Target, a tetratricopeptide repeat protein from Planctomycetota: MSEIETLVAQQKWKRAQALLQRELLSSPTDHWVWFTLSLTYYEQKQYEQALECSKRAVQLQPDCPLALWHYAGALSMTGREEAAVAIWTVLLEMDIKQVAHGDCGEGMDWALRLINDVQYRLGRYFQRRGKTDLACAAFEKYLHNRAHGVESTYDQRPVKAYLAGTRVAR

Starting antibody Fv, with VH and VL each numbered sequentially: VH: QVQLVQSGAEVKKPGSSVKVSCKASGGNFNELIFSWVRQAPGQGLEWMGGIEAEFGIKNYAQKFQGRVTITADESSAYMELSSLRSEDTAVYYCATNDEWSGTSGLEYWGQGTLVTVSS VL: DIQMTQSPSTLSASVGDRVTITCRASQNLNNEIAWYQQKPGKAPNLLIYKAYNLYTGVPSRFSGSGSGTEFTLTISSLQPDDLATYYCQQNDSDITFGQGTKVEVK

Predicted structure:
Amino acid sequence: MSEIETLVAQQKWKRAQALLQRELLSSPTDHWVWFTLSLTYYEQKQYEQALECSKRAVQLQPDCPLALWHYAGALSMTGREEAAVAIWTVLLEMDIKQVAHGDCGEGMDWALRLINDVQYRLGRYFQRRGKTDLACAAFEKYLHNRAHGVESTYDQRPVKAYLAGTRVAR
Amino acid sequence: QVQLVQSGAEVKKPGSSVKVSCKASGGNFNELIFSWVRQAPGQGLEWMGGIEAEFGIKNYAQKFQGRVTITADESSAYMELSSLRSEDTAVYYCATNDEWSGTSGLEYWGQGTLVTVSS
Amino acid sequence: DIQMTQSPSTLSASVGDRVTITCRASQNLNNEIAWYQQKPGKAPNLLIYKAYNLYTGVPSRFSGSGSGTEFTLTISSLQPDDLATYYCQQNDSDITFGQGTKVEVK
């Protein structure tokens, strides 16, 4: 596990993937192995394979925020956007302390980032579907959190530009 | 891997305009966020503006507002700078990051386009 | 506009030295800072993103640190290939670069 974690941190996706595939031979019901394998496929833009792996992770541990996150991401990137929204909604409704400190939790800073990344994903979903009010609402929550020190995987510059443009047009 | 190839060097007269192209390949174009960065001889890097490829959402540096126009089509980003002055002599770079990669820095850079504004 | 002040402007160092370059922002960046290396005649290369994260393929002798308004790029043991100009960059709402730090051989 520490070799796999090191390779993931170094973004060596193919090498991590090979080790994870071998780990499945001895640990076929470990949901961490499944969603980590999903991550390696996802980062190589192999989204259908990512979806298969993350679906298995959720089946094994349906309350794991990481499994749900990887599953929703793969659903979104494979065009199953309404299903992704359903999972993101589940994540937003979870008690943040349970996300942070539950069995899959990695602390409060990590949990806040995860939930803020969900806000970004929802904003992009609504933006792509022309739901301007819902997109703005999600993006405003996202930027509010960023202004209060919450991190994100995603770049806030296009969000700020989008919101500025929608304010001017009104 | 995304590769960015820019149009060739240009020599322009003061008061004219220049349009530099940046062709992207090797990735999903609609996932790219483009930036234009210039570097005058012996000087540092200066961001001019950018465009989010999927919706064409633009952002310009205040210094260039009104003189720069950034656009994109299905495979390329473009930067047009008008009312050229000798101070606009620089190498012009396009650069991108992929929205989904988690890298918010400028990951991929074009080779640069020298624009010389001769007085 | 967020101002980025980089120091020093020029740094002379020997191979093997520990090199430290500092970037100060006019307002809190919430780790939205990147570091670039540029060699003469070449486009910049991304080294560090989000203050601490080493970009793929960058040697582990490079590291980023800092928070709030002050950020540091460190090269733990300078190599000949590291002689270049280094830029910090914020991307909080727009993009601004520091003025650059040229690392020269002593």

Every structure and binding outcome described here is a computational prediction, not a measurement.

## Step 1

VL Asp92 hydrogen-bonds to target Gln156 and salt-bridges to Lys160, which VL Ser93 also touches. Is the VL D92Y/S93D variant worse at binding than the starting design?

Prediction: No, it's better, and becomes the running best. VL Tyr92 keeps the backbone hydrogen bonds to both target residues, while VL Asp93 takes over the salt bridge. The acid may be better placed there, though neither replacement is tested alone.

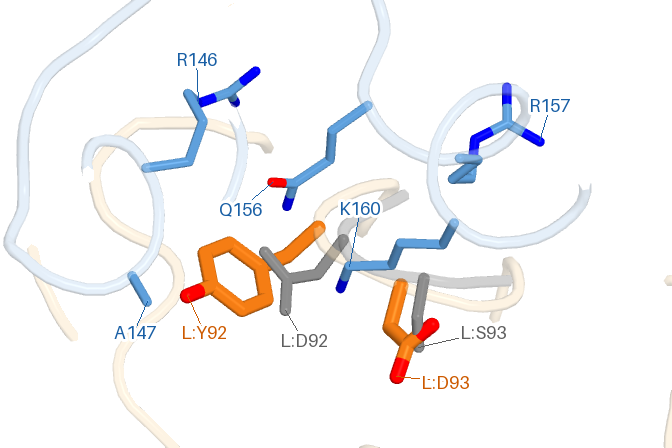
VL D92Y/S93D near target Gln156 and Lys160, with old side chains gray, new ones orange and target residues blue. These views use one predicted model apiece and draw its polar contacts as dashes; the description keeps to bonds found in a majority of the models.

## Step 2

VH Ile57 rests on target Ala161 and Tyr162, and VH Lys58 grazes Ala161. VL Asp93 pairs with Lys160, and VL Asp94 grazes Arg157. Would VH I57V/K58T with VL D93N/D94R hurt how this binder sticks?

Prediction: Yes, it's predicted to hurt. VH Val57 keeps its contacts, but VL Asn93 cannot form the salt bridge. Losing two acids beside basic target residues is a plausible cause.

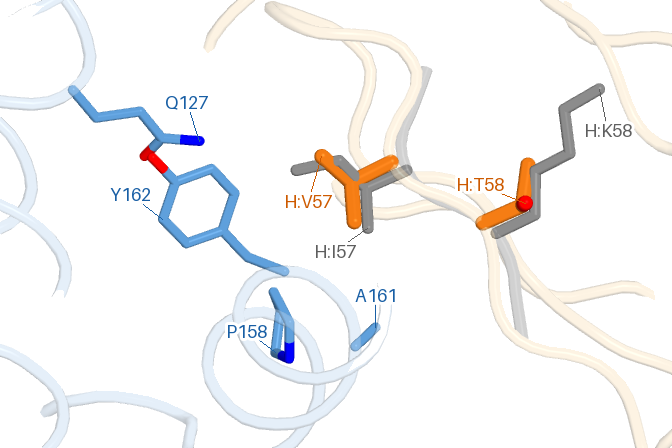
VH I57V/K58T near target Ala161 and Tyr162.

## Step 3

VH Asn28 has no stable target contact, and VL Glu32 pairs with target Arg146. Would VH N28T with VL E32D be considered affinity-maturing?

Prediction: No, modelled affinity stays about flat, so neither is kept. VH Thr28 also makes no stable contact, and VL Asp32 preserves the salt bridge, suggesting that either acid suffices.

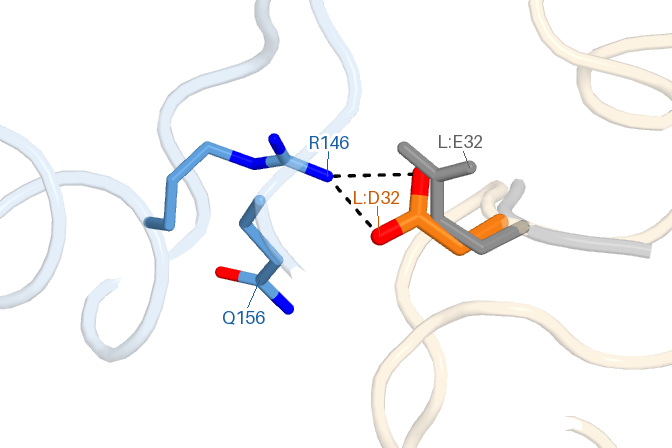
VL E32D beside target Arg146.

## Step 4

VH Phe55 lies against target Gln127 and Arg128, and VL Tyr49 hydrogen-bonds to Gln11. VH Gly102 skims Thr153, and VL Asn30 skims Arg146 and Gly149. Is VH F55N/G102D with VL N30Y/Y49K worse at binding than the running best?

Prediction: Yes, far worse. VL Tyr30 bonds to the Gly149 backbone, but the Gln11 bond, the packing at VH 55 and the salt bridge from VH Glu54 to Arg128 disappear. Removing two aromatic contacts probably outweighs the gains.

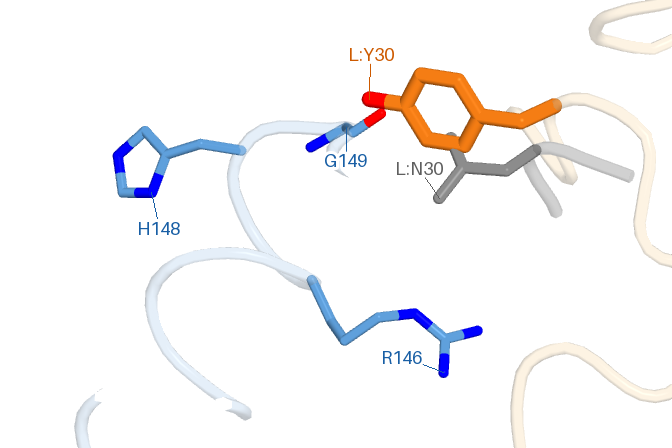
VL N30Y near target Arg146 and Gly149.

## Step 5

VH Glu31 salt-bridges to target Lys45, and VL Thr56 brushes Gln11. Would VH E31L with VL T56L hurt binding?

Prediction: Yes, it should hurt badly. VH Leu31 finds no stable partner, and VL Leu56 only brushes the target. VH Asp98 also loses Lys45, and VL Tyr49 its Gln11 bond. Leaving that lysine without either acid likely contributes.

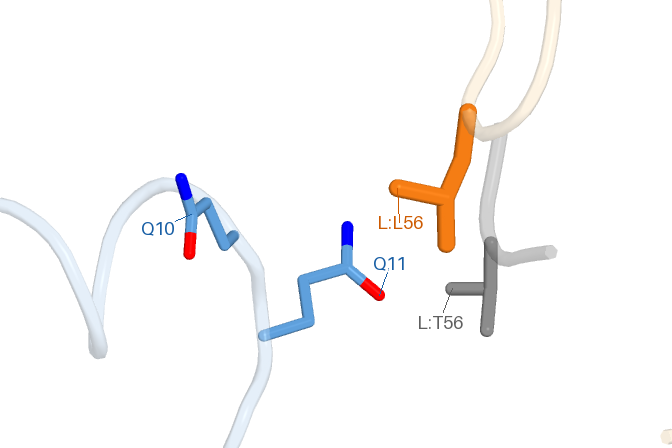
VL T56L near target Gln10 and Gln11.

## Step 6

VH Asp98 pairs with target Lys45, and VH Glu99 engages Tyr120 and Arg124. VH Ser104 grazes Asp155 and Arg157, and VL Asn91 sits against Arg157. Would VH D98E/E99D/S104R with VL N91E mature affinity?

Prediction: No, it sharply erodes predicted affinity. No reliable bound arrangement emerges, so contacts cannot explain the loss. Both VH acids keep their charge, but their reach may matter too.

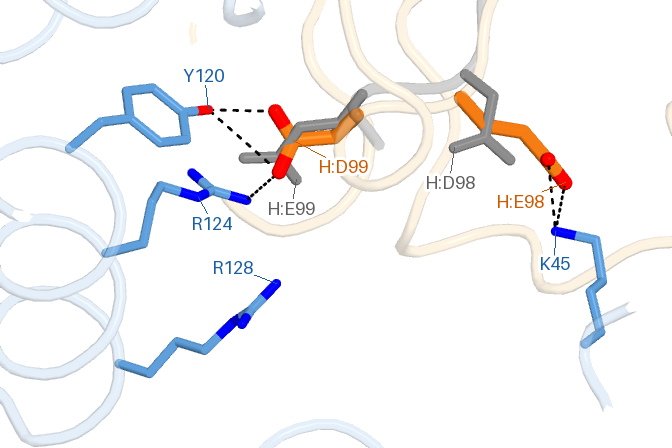
VH D98E/E99D with target Lys45, Tyr120 and Arg124.

## Step 7

VH Ser35 barely reaches target Arg157, while VL Tyr49 bonds to Gln11. Is VH S35N with VL Y49K worse at binding than the running best?

Prediction: Yes, worse. VH Asn35 gains a hydrogen bond to Arg157, but VL Lys49 again fails to hold Gln11, and VL Lys50 loses its bond to Thr153. A flexible lysine seems a poor substitute for this framework tyrosine.

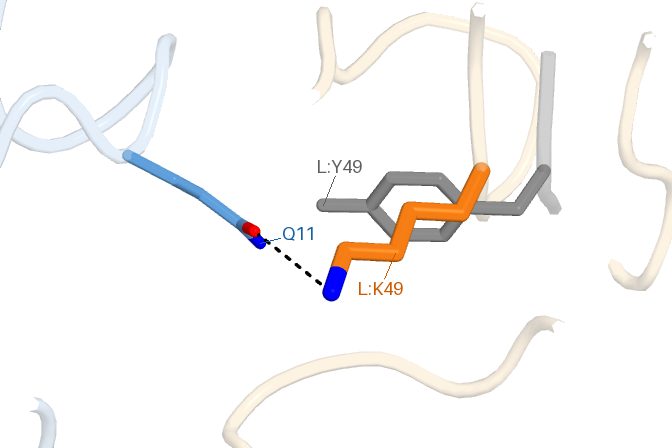
VL Y49K beside target Gln11.

## Step 8

VH Ile33 rests on target Pro158, and VH Ser35 grazes Arg157. VL Asn30 skims Arg146 and Gly149, and the VL Tyr92 backbone bonds to Gln156 and Lys160. Would VH I33Y/S35E with VL N30L/Y92T hurt binding?

Prediction: Yes, it's expected to hurt. VH Tyr33 bonds to Tyr120, VH Glu35 pairs with Arg157, and VL Leu30 meets Gly149. However, VL Thr92 loses Gln156, and VL Asn91 its packing on Arg157. The new polar contacts may not repay the cost of shedding water.

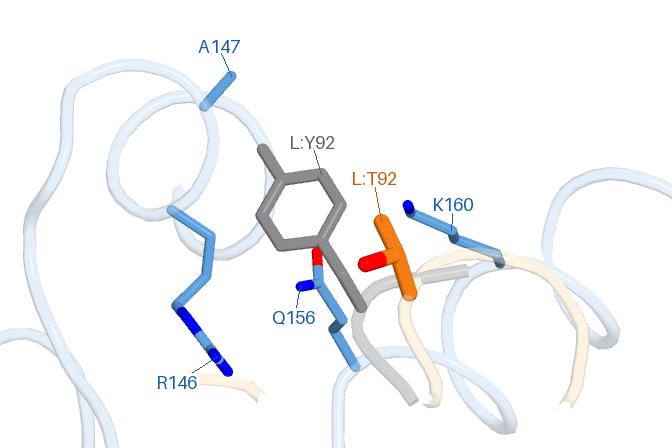
VL Y92T near target Gln156 and Lys160.

## Step 9

VH Glu99 hydrogen-bonds to target Tyr120 and pairs with Arg124, while VL Ile95 lies against Arg157. Would VH E99Y with VL I95Y count as affinity-maturing?

Prediction: No, computed affinity falls steeply. The complex cannot be modelled with confidence, leaving the cause uncertain. Tyrosine cannot replace the salt bridge, and two added rings may crowd the interface.

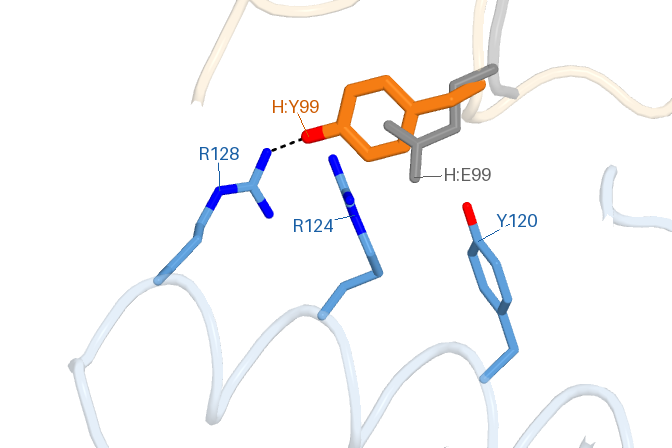
VH E99Y with target Tyr120 and Arg124.

## Step 10

VH Trp100 nestles among target Met77, Tyr120, Arg121 and Tyr154, and VH Ser35 grazes Arg157. VL Tyr49 bonds to Gln11, and VL Tyr92 to Gln156 and Lys160. Is VH S35R/W100Y with VL Y49F/Y92H worse at binding than the running best?

Prediction: Yes, much worse. VH Arg35 pairs with Asp155 and VH Tyr100 bonds to Arg128, but the smaller ring loses Tyr120 and Tyr154. The VL replacements drop the Gln11 and Lys160 hydrogen bonds. Poorer filling of the tryptophan's site probably contributes.

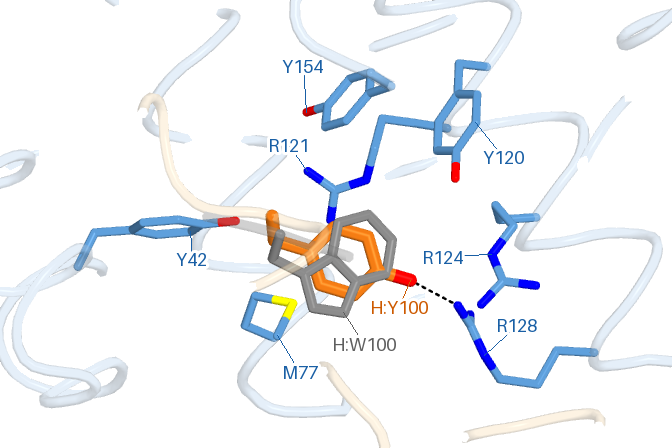
VH W100Y among target Met77, Tyr120, Arg121 and Tyr154.

## Step 11

VH Ile33 and VH Glu52 contact target Pro158, VH Gly102 skims Thr153, and VL Tyr92 bonds to Gln156 and Lys160. Would VH I33V/E52L/G102A with VL Y92L hurt binding?

Prediction: Yes, it's predicted to hurt greatly. Neither VH Val33 nor VH Leu52 holds Pro158, VH Ala102 adds only glancing contact, and VL Leu92 loses Lys160. Uncovering the proline's nonpolar ring may be costly.

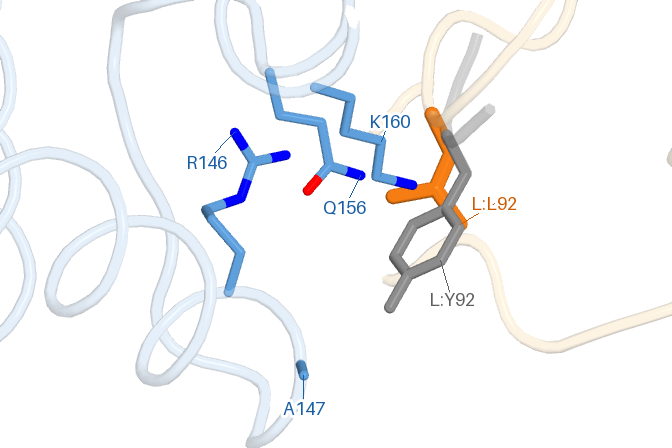
VL Y92L near target Gln156 and Lys160.

## Step 12

VH Phe55 covers target Gln127 and Arg128, and VH Ser104 grazes Asp155 and Arg157. VL Glu32 pairs with Arg146, and VL Tyr49 bonds to Gln11. Would VH F55R/S104R with VL E32W/Y49F mature affinity?

Prediction: No, expected affinity erodes severely. Both arginines make hydrogen bonds, but VH Arg55 lands near Arg124 and VH Arg104 near Arg146. The VL replacements give up the salt bridge and the Gln11 bond. Charge repulsion is a likely factor.

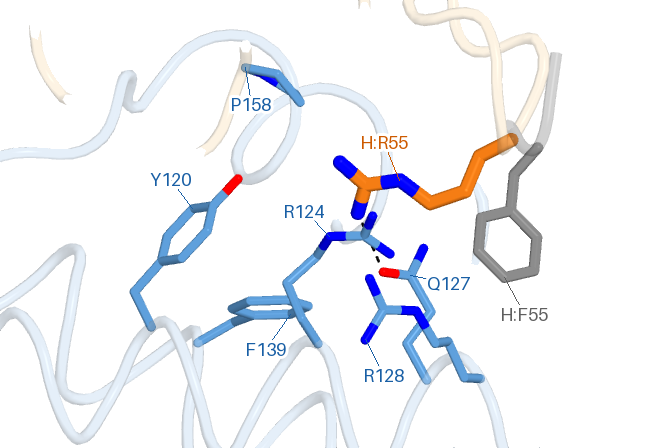
VH F55R near target Arg124, Gln127 and Arg128.

## Step 13

VH Asn97 lightly touches target Asp155 and Arg157. VL Asn30 skims Arg146 and Gly149, VL Asn31 skims Glu151, and VL Glu32 pairs with Arg146. Is VH N97Y with VL N30L/N31S/E32D worse at binding than the running best?

Prediction: No, it's better, and all four carry forward. VH Tyr97 bonds to Asp155, VL Leu30 lies against Gly149 and Glu151, and VL Ser31 bonds to Glu151. VL Asp32 retains Arg146 despite the nearby Glu151. Firmer contact along this target loop probably helps, though the credit cannot be divided.

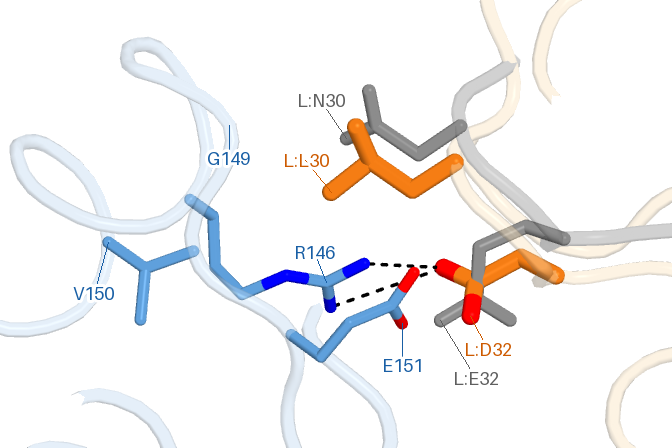
VL N30L/E32D near target Arg146, Gly149 and Glu151.

## Step 14

VH Asp98 pairs with target Lys45, and VL Tyr92 touches and bonds to Gln156. Would VH D98Y with VL Y92I hurt binding?

Prediction: Yes, it should hurt substantially. VL Ile92 still makes backbone bonds, but VH Tyr98 has no stable contact, and VH Trp100 loses Met77, Tyr120 and Arg121. The aspartate's salt bridge may help position the whole CDR-H3 loop.

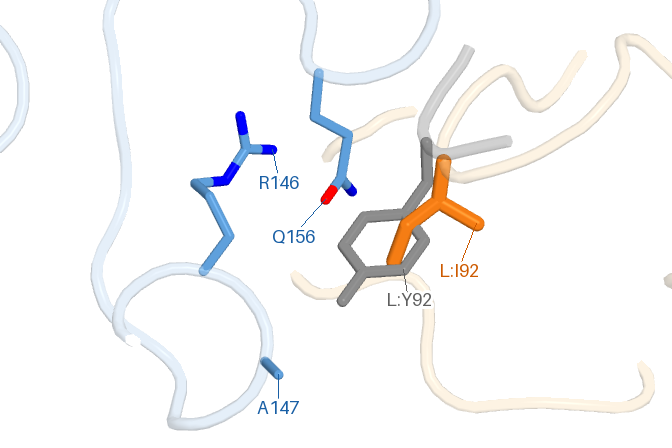
VL Y92I near target Arg146 and Gln156.

## Step 15

VH Thr103 has no lasting target contact, and VL Asn91 sits against target Arg157. Would VH T103P with VL N91S be considered affinity-maturing?

Prediction: Yes, it improves modelled affinity and becomes the running best. Both new residues only graze the target, so their contacts do not explain the gain. Elsewhere, VH Trp47 meets Arg157, VH Glu31 bonds to Tyr47, and VH Glu52 settles against Arg124. Proline may stiffen CDR-H3, while serine may make room around Arg157.

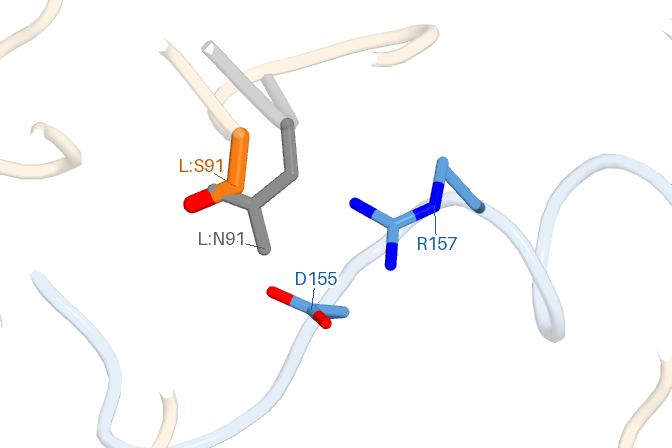
VL N91S near target Asp155 and Arg157.

## Step 16

VH Ile33 now only brushes target Pro158, and VH Asp98 pairs with Lys45. Is the VH I33V/D98K variant worse at binding than the running best?

Prediction: Yes, far worse. VH Val33 still brushes Pro158, but VH Lys98 puts positive charge beside Lys45. Turning attraction into repulsion is the likeliest cause.

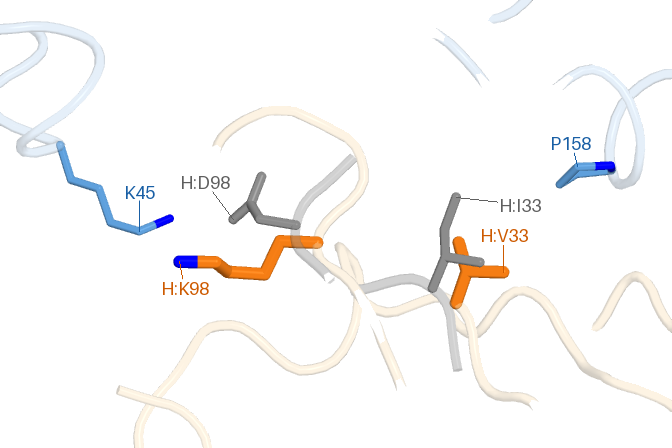
VH I33V/D98K with target Pro158 and Lys45.

## Step 17

VH Trp100 contacts target Met77, Tyr120, Arg121, Arg124 and Tyr154, and its backbone bonds to Tyr42. VL Asp32 pairs with Arg146. Would VH W100D with VL D32W hurt binding?

Prediction: Yes, it's expected to hurt heavily. VH Asp100 pairs with Arg124 and Arg128 but abandons the packing. VL Trp32 gains loop contacts without a salt bridge, and VH Glu31 loses Lys45. New charge pairs apparently cannot replace the large ring.

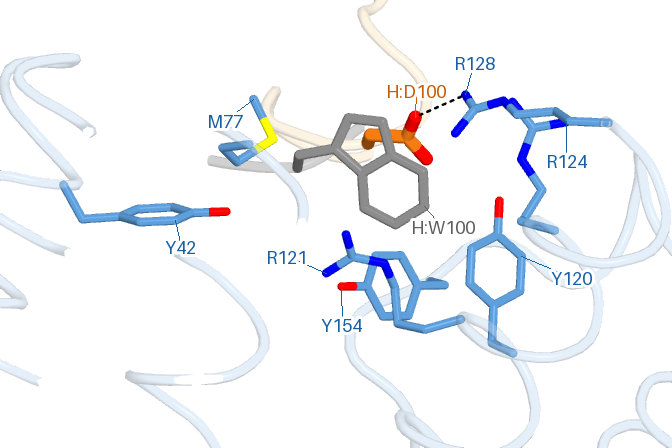
VH W100D among target Met77, Tyr120, Arg124 and Arg128.

## What the target favors

The best design comes from step 15 and is predicted to bind far better than the start. It carries VH N97Y/T103P and VL N30L/N31S/E32D/N91S/D92Y/S93D.

Its sequence: VH: QVQLVQSGAEVKKPGSSVKVSCKASGGNFNELIFSWVRQAPGQGLEWMGGIEAEFGIKNYAQKFQGRVTITADESSAYMELSSLRSEDTAVYYCATYDEWSGPSGLEYWGQGTLVTVSS VL: DIQMTQSPSTLSASVGDRVTITCRASQNLLSDIAWYQQKPGKAPNLLIYKAYNLYTGVPSRFSGSGSGTEFTLTISSLQPDDLATYYCQQSYDDITFGQGTKVEVK

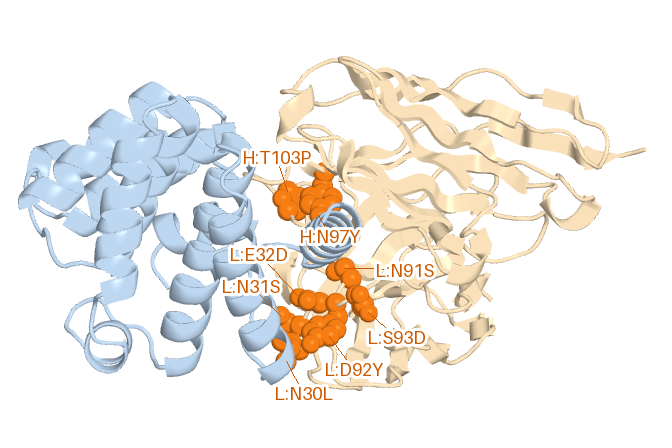
The final complex, with the target pale blue, the binder pale orange and side chains that differ from the start as orange spheres.

The predictions favor acids facing the target's basic residues: VH Glu31 and Asp98 at Lys45, VH Glu52, Glu54 and Glu99 around Arg124 and Arg128, either acid at VL 32 for Arg146, and VL Asp93 at Lys160.

They also favor aromatic rings, with VH Trp100 among target Met77, Tyr120, Arg121 and Tyr154, VH Phe55 over Gln127 and Arg128, VL Tyr49 at Gln11, and VL Tyr92 by Arg146 and Gln156. The target loop from Gly149 to Asp155 appears to suit nonpolar VL Leu30 and hydrogen bonds from VL Ser31 and VH Tyr97. VH Pro103 and VL Ser91 are favored as a pair.

The predictions disfavor placing positive charge near target Lys45, Arg124 or Arg146, removing paired acids, and trading established aromatic packing for extra polar bonds. Because every step combines replacements, these single-position preferences remain inferences.